Client: The target is threonylcarbamoyl-AMP synthase from Ruminobacter.

Target sequence: MDNTDNLQKAVNVLKRGGVIAYPTESVFGIGCNPADVKALARILELKKRNPNKGLIIVAADYEQVLPYIDVSRLTEISHELMSKYWPGPYTLVLPASPSLPELLTGGRTSIAIRVSACQAVKELCKAYGGAVVSTSCNISGENSLDSYDAVVSGFADKLDYIVCGKTEGRSQPSVIIDGLTAEVLRGKVTNG

Starting binder: MSKYARLLKWMEEIFEMLKRMLRSGKGNKKLVKYNIRKVKELIEFYKRMAAREEEREREEKKQ

Computed backbone of the complex, before any changes:
């Protein structure tokens, strides 16, 4: 299948409120339009994920994530973190824009965001024209899937489309950092 | 460059991005407009803070 056709099918699914899987830095992610409450609920149900955990969004660039951030609450620390870590395998927890879906934020006033350097994520988000939800492709508590064949075997009947491709082979999920304090919430920051 | 000058420059960059998004219809229009309003307020705030810092520096250098 041509990569252009692969992406176009995924984009069409996203636009009509469907749910896809796609390769990311380390594992396949499950995604949807972050504003689509029905799609968000569907992802949480198929994963059996606690809705209080919220969901990460990924994007190709800074502009795609701006609508999700309450920019009035950003600080100089926020600016430094965004400049230092994005694009990259780093998720920042930032002040959420008002009126975001509760299933997206987990009921918090914050939103978890990654501007990704992963080519597959960048191509998807550029073709879609916006940020996409990203959560690991697994049932909660089970191992995450990192190959197209594994995702097809485990999830083909639960998803509307699976983007064919390879992850970038990272062994760890993204590092999560508090975007206001610089506190590392998950993982370890590689120095340098 | 002072803290307030850096933040001002950053908010001006965000403002231009938000205006571009509004013109192109990208992103949730209500959220983009909310942020445009907030960024305008921050730009004015950071301008005032930068001016106060510059005035304080002049007073410290008197004579």
């Amino acid at each position: 299948m041509d990569n252009t056709d692969n992406l176009q099918k995924a984009v069409n699914v996203l636009k009509r409120g469907g749910v896809i899987a796609y390769p990311t830095e380390s594992v396949f992610g499950i995604g949807c339009n972050p504003a689509d409450v029905k799609a968000l609920a569907r992802i949480l149900e198929l994963k059996k994920r606690n809705p209080n955990k919220g969901l990460i969004i990924v994007a190709a660039d800074y502009e795609q994530v701006l609508p999700y951030i309450d920019v009035s609450r950003l600080t100089e620390i926020s600016h430094e973190l965004m400049s230092k870590y994005w694009p990259g395998p780093y998720t920042l927890v930032l002040p959420a824009s008002p009126s975001l879906p509760e299933l997206l934020t987990g009921g918090r006033t914050s939103i978890a965001i990654r501007v990704s350097a992963c080519q597959a994520v960048k191509e998807l988000c550029k073709a879609y024209g916006g940020a996409v939800v990203s959560t690991s492709c697994n049932i909660s508590g089970e191992n995450s899937l990192d190959s197209y064949d594994a995702v097809v075997s485990g999830f083909a009947d639960k998803l509307d489309y699976i983007v064919c491709g390879k992850t970038e082979g990272r062994s760890q999920p993204s590092v999560i950092i508090d975007g206001l304090t610089a506190e590392v919430l998950r993982g370890k920051v590689t120095n340098g | 460059m002072s803290k307030y000058a850096r933040l001002l420059k950053w908010m001006e960059e965000i403002f231009e991005m938000l205006k571009r998004m509004l013109r192109s219809g990208k992103g949730n229009k209500k959220l983009v407009k909310y942020n445009i309003r907030k960024v305008k307020e921050l730009i004015e705030f950071y301008k005032r803070m930068a001016a106060r810092e510059e005035e304080r520096e002049r007073e410290e250098k008197k004579q």

Consultant: All structures and binding outcomes here are computed, not measured.

Client: What does W10M do? The binder's Trp10, in helix 1, hydrogen-bonds to the target's Tyr62 and lies against Leu74, Ser78, His79 and Met82.

Consultant: It ranks worse than the starting design, our template. Met10 keeps only the target's His79. The slimmer side chain probably cannot cover the same surface, and it lacks the indole's hydrogen-bond donor.

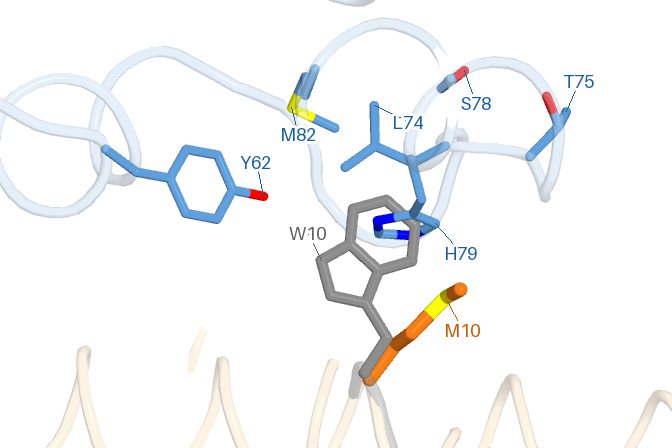
W10M, with the old side chain gray, the new one orange, and target residues including Tyr62, His79 and Met82 blue. These views use one predicted model apiece and draw its polar contacts as dashes; the text counts only contacts that most of the models share.

Client: And W10M with E54A? The binder's Glu54, in helix 2, has no lasting target contact.

Consultant: The calculation disfavors the pair. Ala54 makes no steady contact either and Met10 again reaches only the target's His79, so losing the tryptophan is the likely cause.

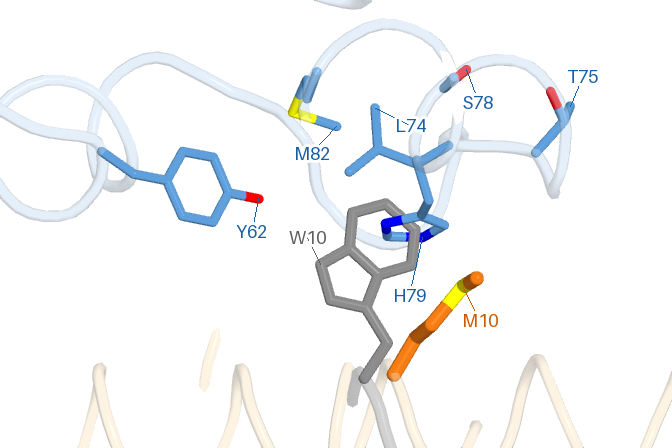
W10M beside the target's Tyr62, Leu74, His79 and Met82.

Client: What about M17G? The binder's Met17, in helix 1, rests on the target's Tyr62, Glu63 and Leu66.

Consultant: It is predicted to bind more weakly. Gly17 just grazes the target's Glu63, and the binder's Met21 loses touch with that residue. In this pose, removing the side chain seems to leave an unfilled gap.

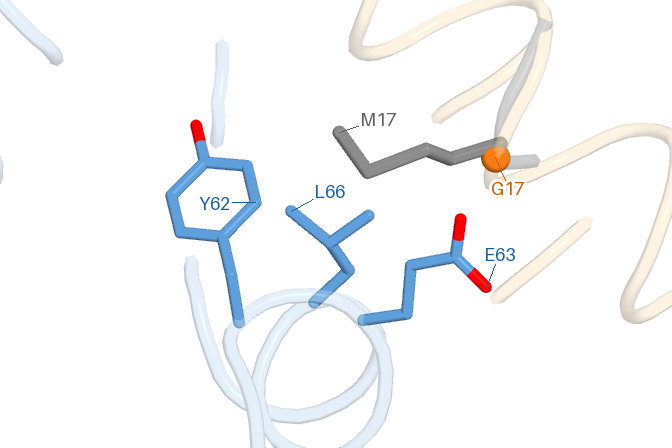
M17G with the target's Tyr62, Glu63 and Leu66.

Client: Take G27Q with L42I. The binder's loop residue Gly27 brushes the target's Pro67, and Leu42 in helix 2 meets the target's Ser72.

Consultant: The ranking is about the same, so the template stays. Gln27 leans on the target's Pro67 and hydrogen-bonds to the Gly129 backbone, Ile42 keeps Ser72, and the binder's Met21 gains the target's Leu66. These added contacts bring no evident benefit.

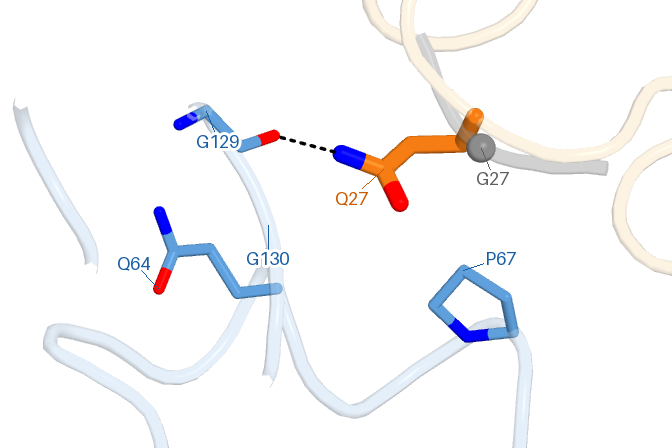
G27Q near the target's Gln64, Pro67, Gly129 and Gly130.

Client: How does L7I fare with M17G? The binder's Leu7, in helix 1, touches the target's Glu76, while Met17 covers Tyr62, Glu63 and Leu66.

Consultant: The predicted effect is strongly negative, and no reliable binding arrangement emerges. M17G alone was milder, so isoleucine may add a cost: it branches close to the backbone and suits helices less well than leucine.

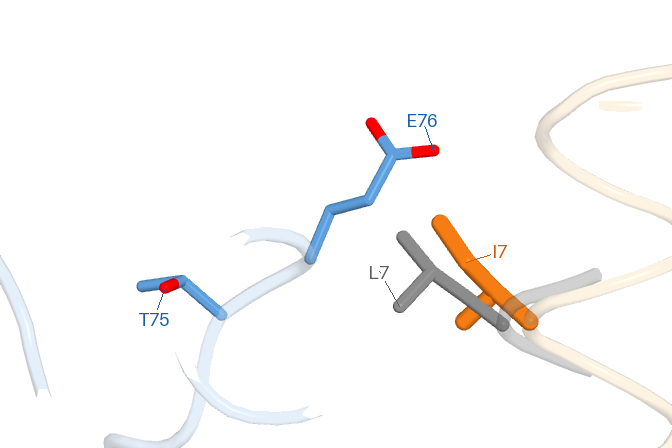
L7I laid onto the template's pose, by the target's Thr75 and Glu76.

Client: Suppose W10M, at the target's Tyr62 and His79 patch, comes with E44A. The binder's Glu44, in helix 2, has no steady target partner.

Consultant: That ranks worse. Met10 holds only the target's His79 and Ala44 finds no partner, so this change outside the interface apparently cannot offset the missing indole.

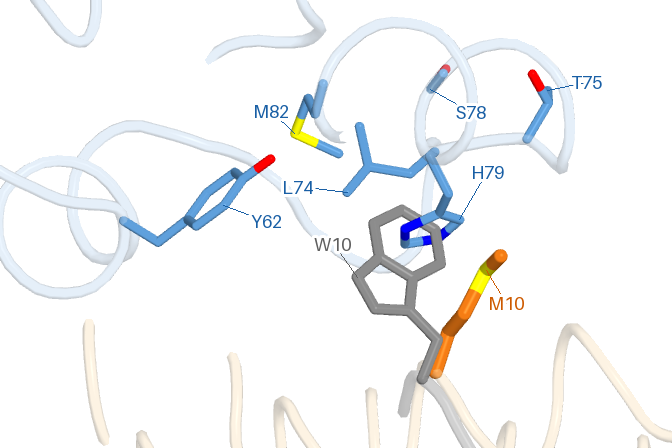
W10M among the target's Tyr62, Ser78, His79 and Met82.

Client: And L7I with W10M, changing the binder's contacts with the target's Glu76 and with that same patch?

Consultant: The calculation strongly disfavors it and cannot place the binder with confidence. Isoleucine at position 7 again seems to deepen a loss, though it never appears alone.

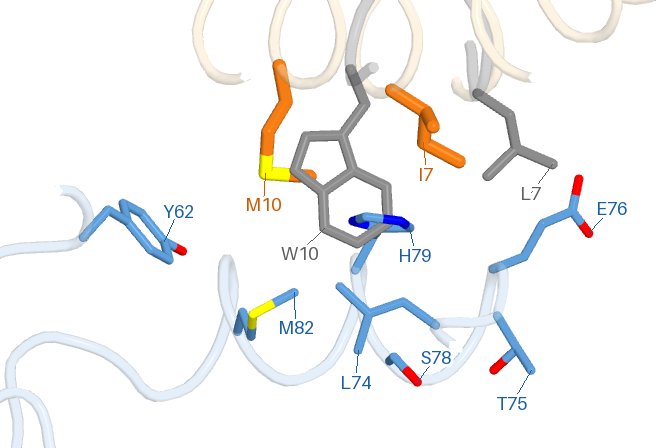
W10M and L7I with the target's Tyr62, Glu76, His79 and Met82.

Client: What of F45Y? The binder's Phe45, in helix 2, makes no persistent target contact.

Consultant: Predicted binding is essentially unchanged, and the template stands. Tyr45 also stays clear of the target, so its hydroxyl presumably has nothing to offer there.

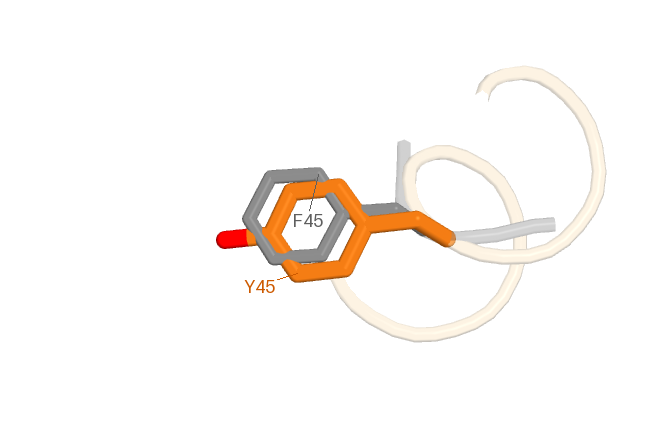
F45Y, with no target residue close enough to draw.

Client: Consider N35F. The binder's Asn35, in helix 2, hydrogen-bonds to the target's backbone at Leu66, Ile69 and Val71, and nestles against Val71.

Consultant: It is expected to reduce affinity sharply, with no dependable pose. Phenylalanine cannot replace those hydrogen bonds, and its ring probably crowds a site suited to a small amide.

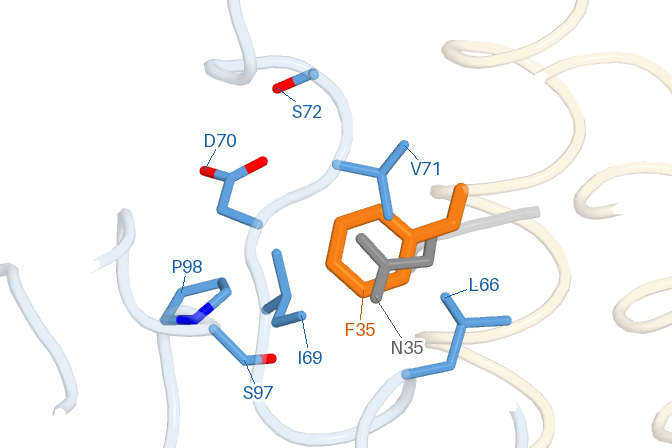
N35F beside the target's Leu66, Ile69, Asp70 and Val71.

Client: What happens with W10M and M17G together? The binder's Trp10 and Met17 both touch the target's Tyr62, and their other partners include His79 and Leu66, respectively.

Consultant: The pair ranks better and becomes the template, although each alone ranked worse. The pose shifts: Met10 now fits against the target's Tyr62, His79, Met82 and Ser83, while Gly17 skims Glu63 and Leu66. The binder's Lys3 gains salt bridges to the target's Glu76 and Glu80, as its Arg6 and Leu7 leave Glu76 and its Met21 leaves Glu63. Shrinking both side chains may let helix 1 settle where either bulky one would obstruct it.

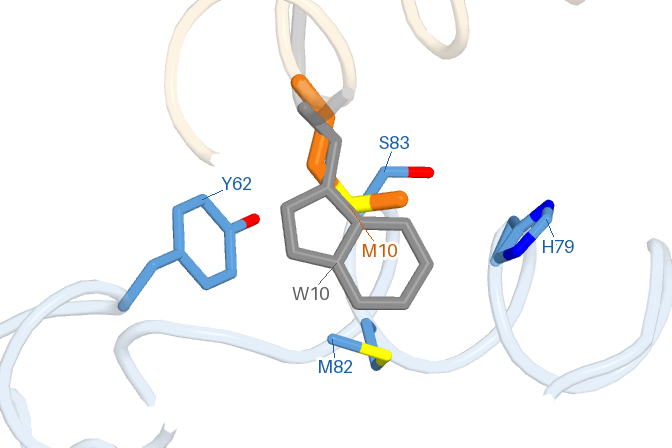
W10M with the old binder laid onto the new pose, by the target's Tyr62, His79, Met82 and Ser83.

Client: What about L18E with R20L, in helix 1? The binder's Leu18 touches the target's Leu66, and its Arg20 forms a salt bridge with the target's Glu63.

Consultant: This candidate is predicted to bind far more weakly and has no trustworthy pose. It puts a charge against a hydrophobic residue and removes a charge pair. Either could be responsible.

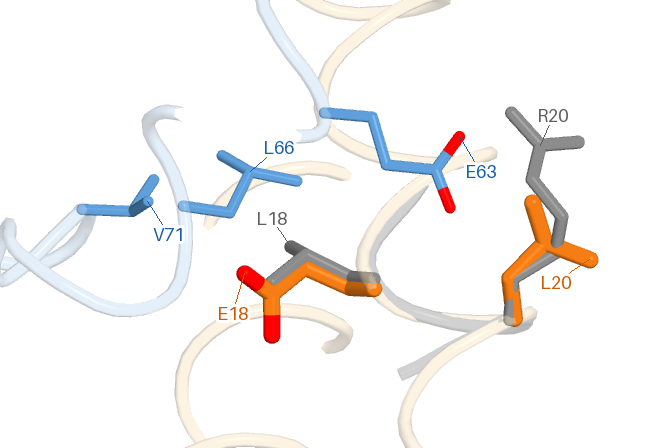
L18E and R20L laid onto the template's pose, near the target's Glu63, Leu66 and Val71.

Client: And M21Y with L31A? The binder's Met21 lies on the target's Leu66 and Pro67, and its Leu31, in helix 2, on the target's Pro98.

Consultant: It ranks far worse. The pose moves, with Tyr21 and Ala31 both on the target's Pro67. The binder's Val32 gains Pro67 and its Tyr34 gains the target's Asp70, but its Lys3 loses the bridges to Glu76 and Glu80. Reshaping this end may unseat the other, though neither mutation can be singled out.

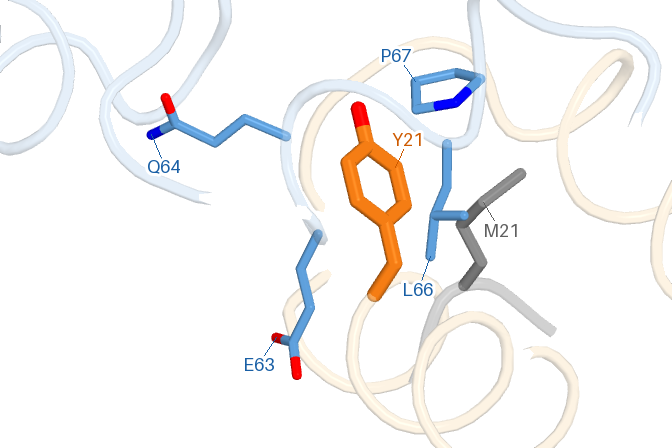
M21Y with the target's Glu63, Gln64, Leu66 and Pro67.

Client: What does Y34K do? The binder's Tyr34, in helix 2, now sits against the target's Ser72.

Consultant: It is expected to enhance affinity and becomes the template. Lys34 keeps that contact, while the binder's Leu31 gains the target's Ser97, its Asn35 bonds to the target's Val71 backbone, and its Lys38 reaches Ser72. Replacing the rigid ring with a flexible chain probably lets these neighbors fit more closely.

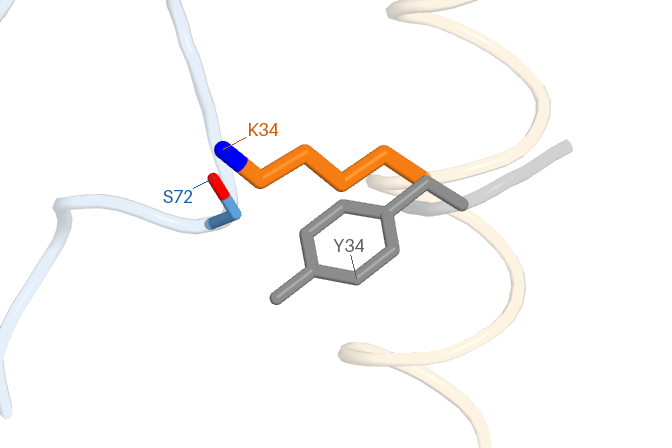
Y34K beside the target's Ser72.

Client: How about E13W? The binder's Glu13, in helix 1, leans on the target's Tyr62.

Consultant: The predicted effect is negative. Trp13 still touches Tyr62, but the binder's Arg6 loses its hydrogen bond to the target's Ser83. The larger ring may nudge the helix out of place.

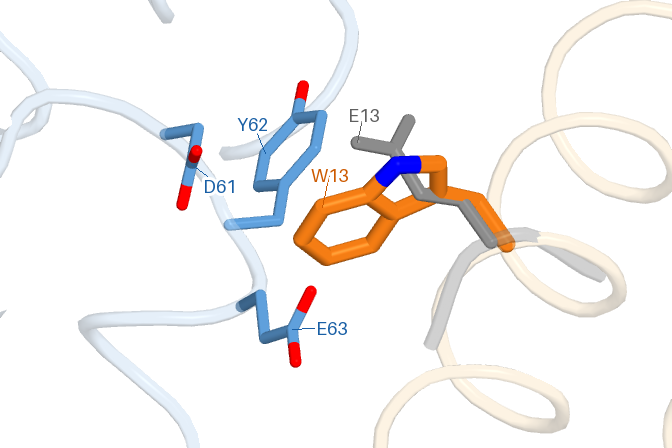
E13W near the target's Asp61, Tyr62 and Glu63.

Client: Take L18I with Y46T. The binder's Leu18 contacts the target's Leu66, and its Tyr46, in helix 2, rests on and hydrogen-bonds to the target's His79.

Consultant: The calculation heavily disfavors them and finds no convincing arrangement. Threonine is probably too short to reach His79, and isoleucine may fit Leu66 poorly, but the two effects cannot be separated.

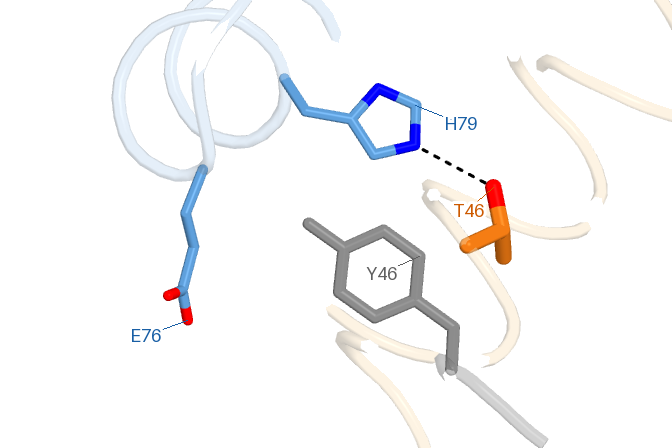
Y46T by the target's Glu76 and His79.

Client: And M10I with K34R? The binder's Met10 touches the target's Tyr62, His79, Met82 and Ser83, and its Lys34 touches the target's Ser72.

Consultant: This ranks worse. Ile10 keeps only Tyr62 and Ser83, perhaps lacking methionine's reach. Arg34 hydrogen-bonds to Ser72 and the binder's Tyr4 meets the target's Glu76. However, the binder's Arg6, Leu31 and Asn35 lose their links to the target's Ser83, Ser97 and Val71 backbone, respectively. Either mutation could contribute.

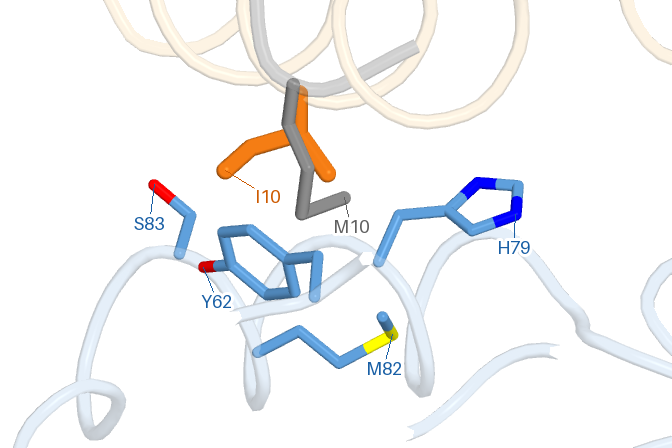
M10I with the target's Tyr62, His79, Met82 and Ser83.

Client: Which design comes out best overall?

Consultant: The one carrying W10M, M17G and Y34K. It ranks far better than the start, and its modelled interface is confident.

Final binder: MSKYARLLKMMEEIFEGLKRMLRSGKGNKKLVKKNIRKVKELIEFYKRMAAREEEREREEKKQ

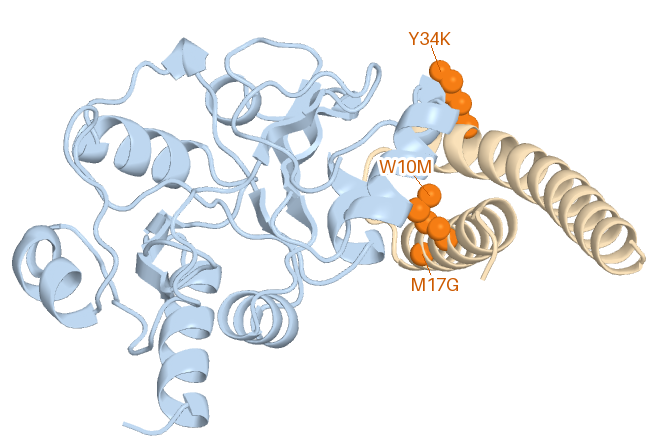
The final complex, with the target pale blue, the binder pale orange, and side chains differing from the start as orange spheres.

Client: So what does this target want from a binder?

Consultant: In helix 1, the predictions favor flexible methionine at position 10 against the target's Tyr62, His79 and Met82, provided glycine accompanies it at 17. The binder's hydrophobic Ile14, Leu18 and Met21 cover the target's Leu66, while its positive Lys3 and Arg20 pair with the target's Glu76 and Glu80, and Glu63, respectively.

In helix 2, they favor lysine at 34 beside the target's Ser72 and the small amide of Asn35 against the target's backbone. The best design also keeps Leu31 by the target's Pro98 and Tyr46 bonded to its His79, although neither was changed alone.

The predictions disfavor large aromatic rings at binder positions 13 and 35, and shrinking 10 or 17 without the other. With less certainty, since these came in pairs, they also argue against isoleucine at 7, 10 or 18, a charge at 18, and losing the charge at 20.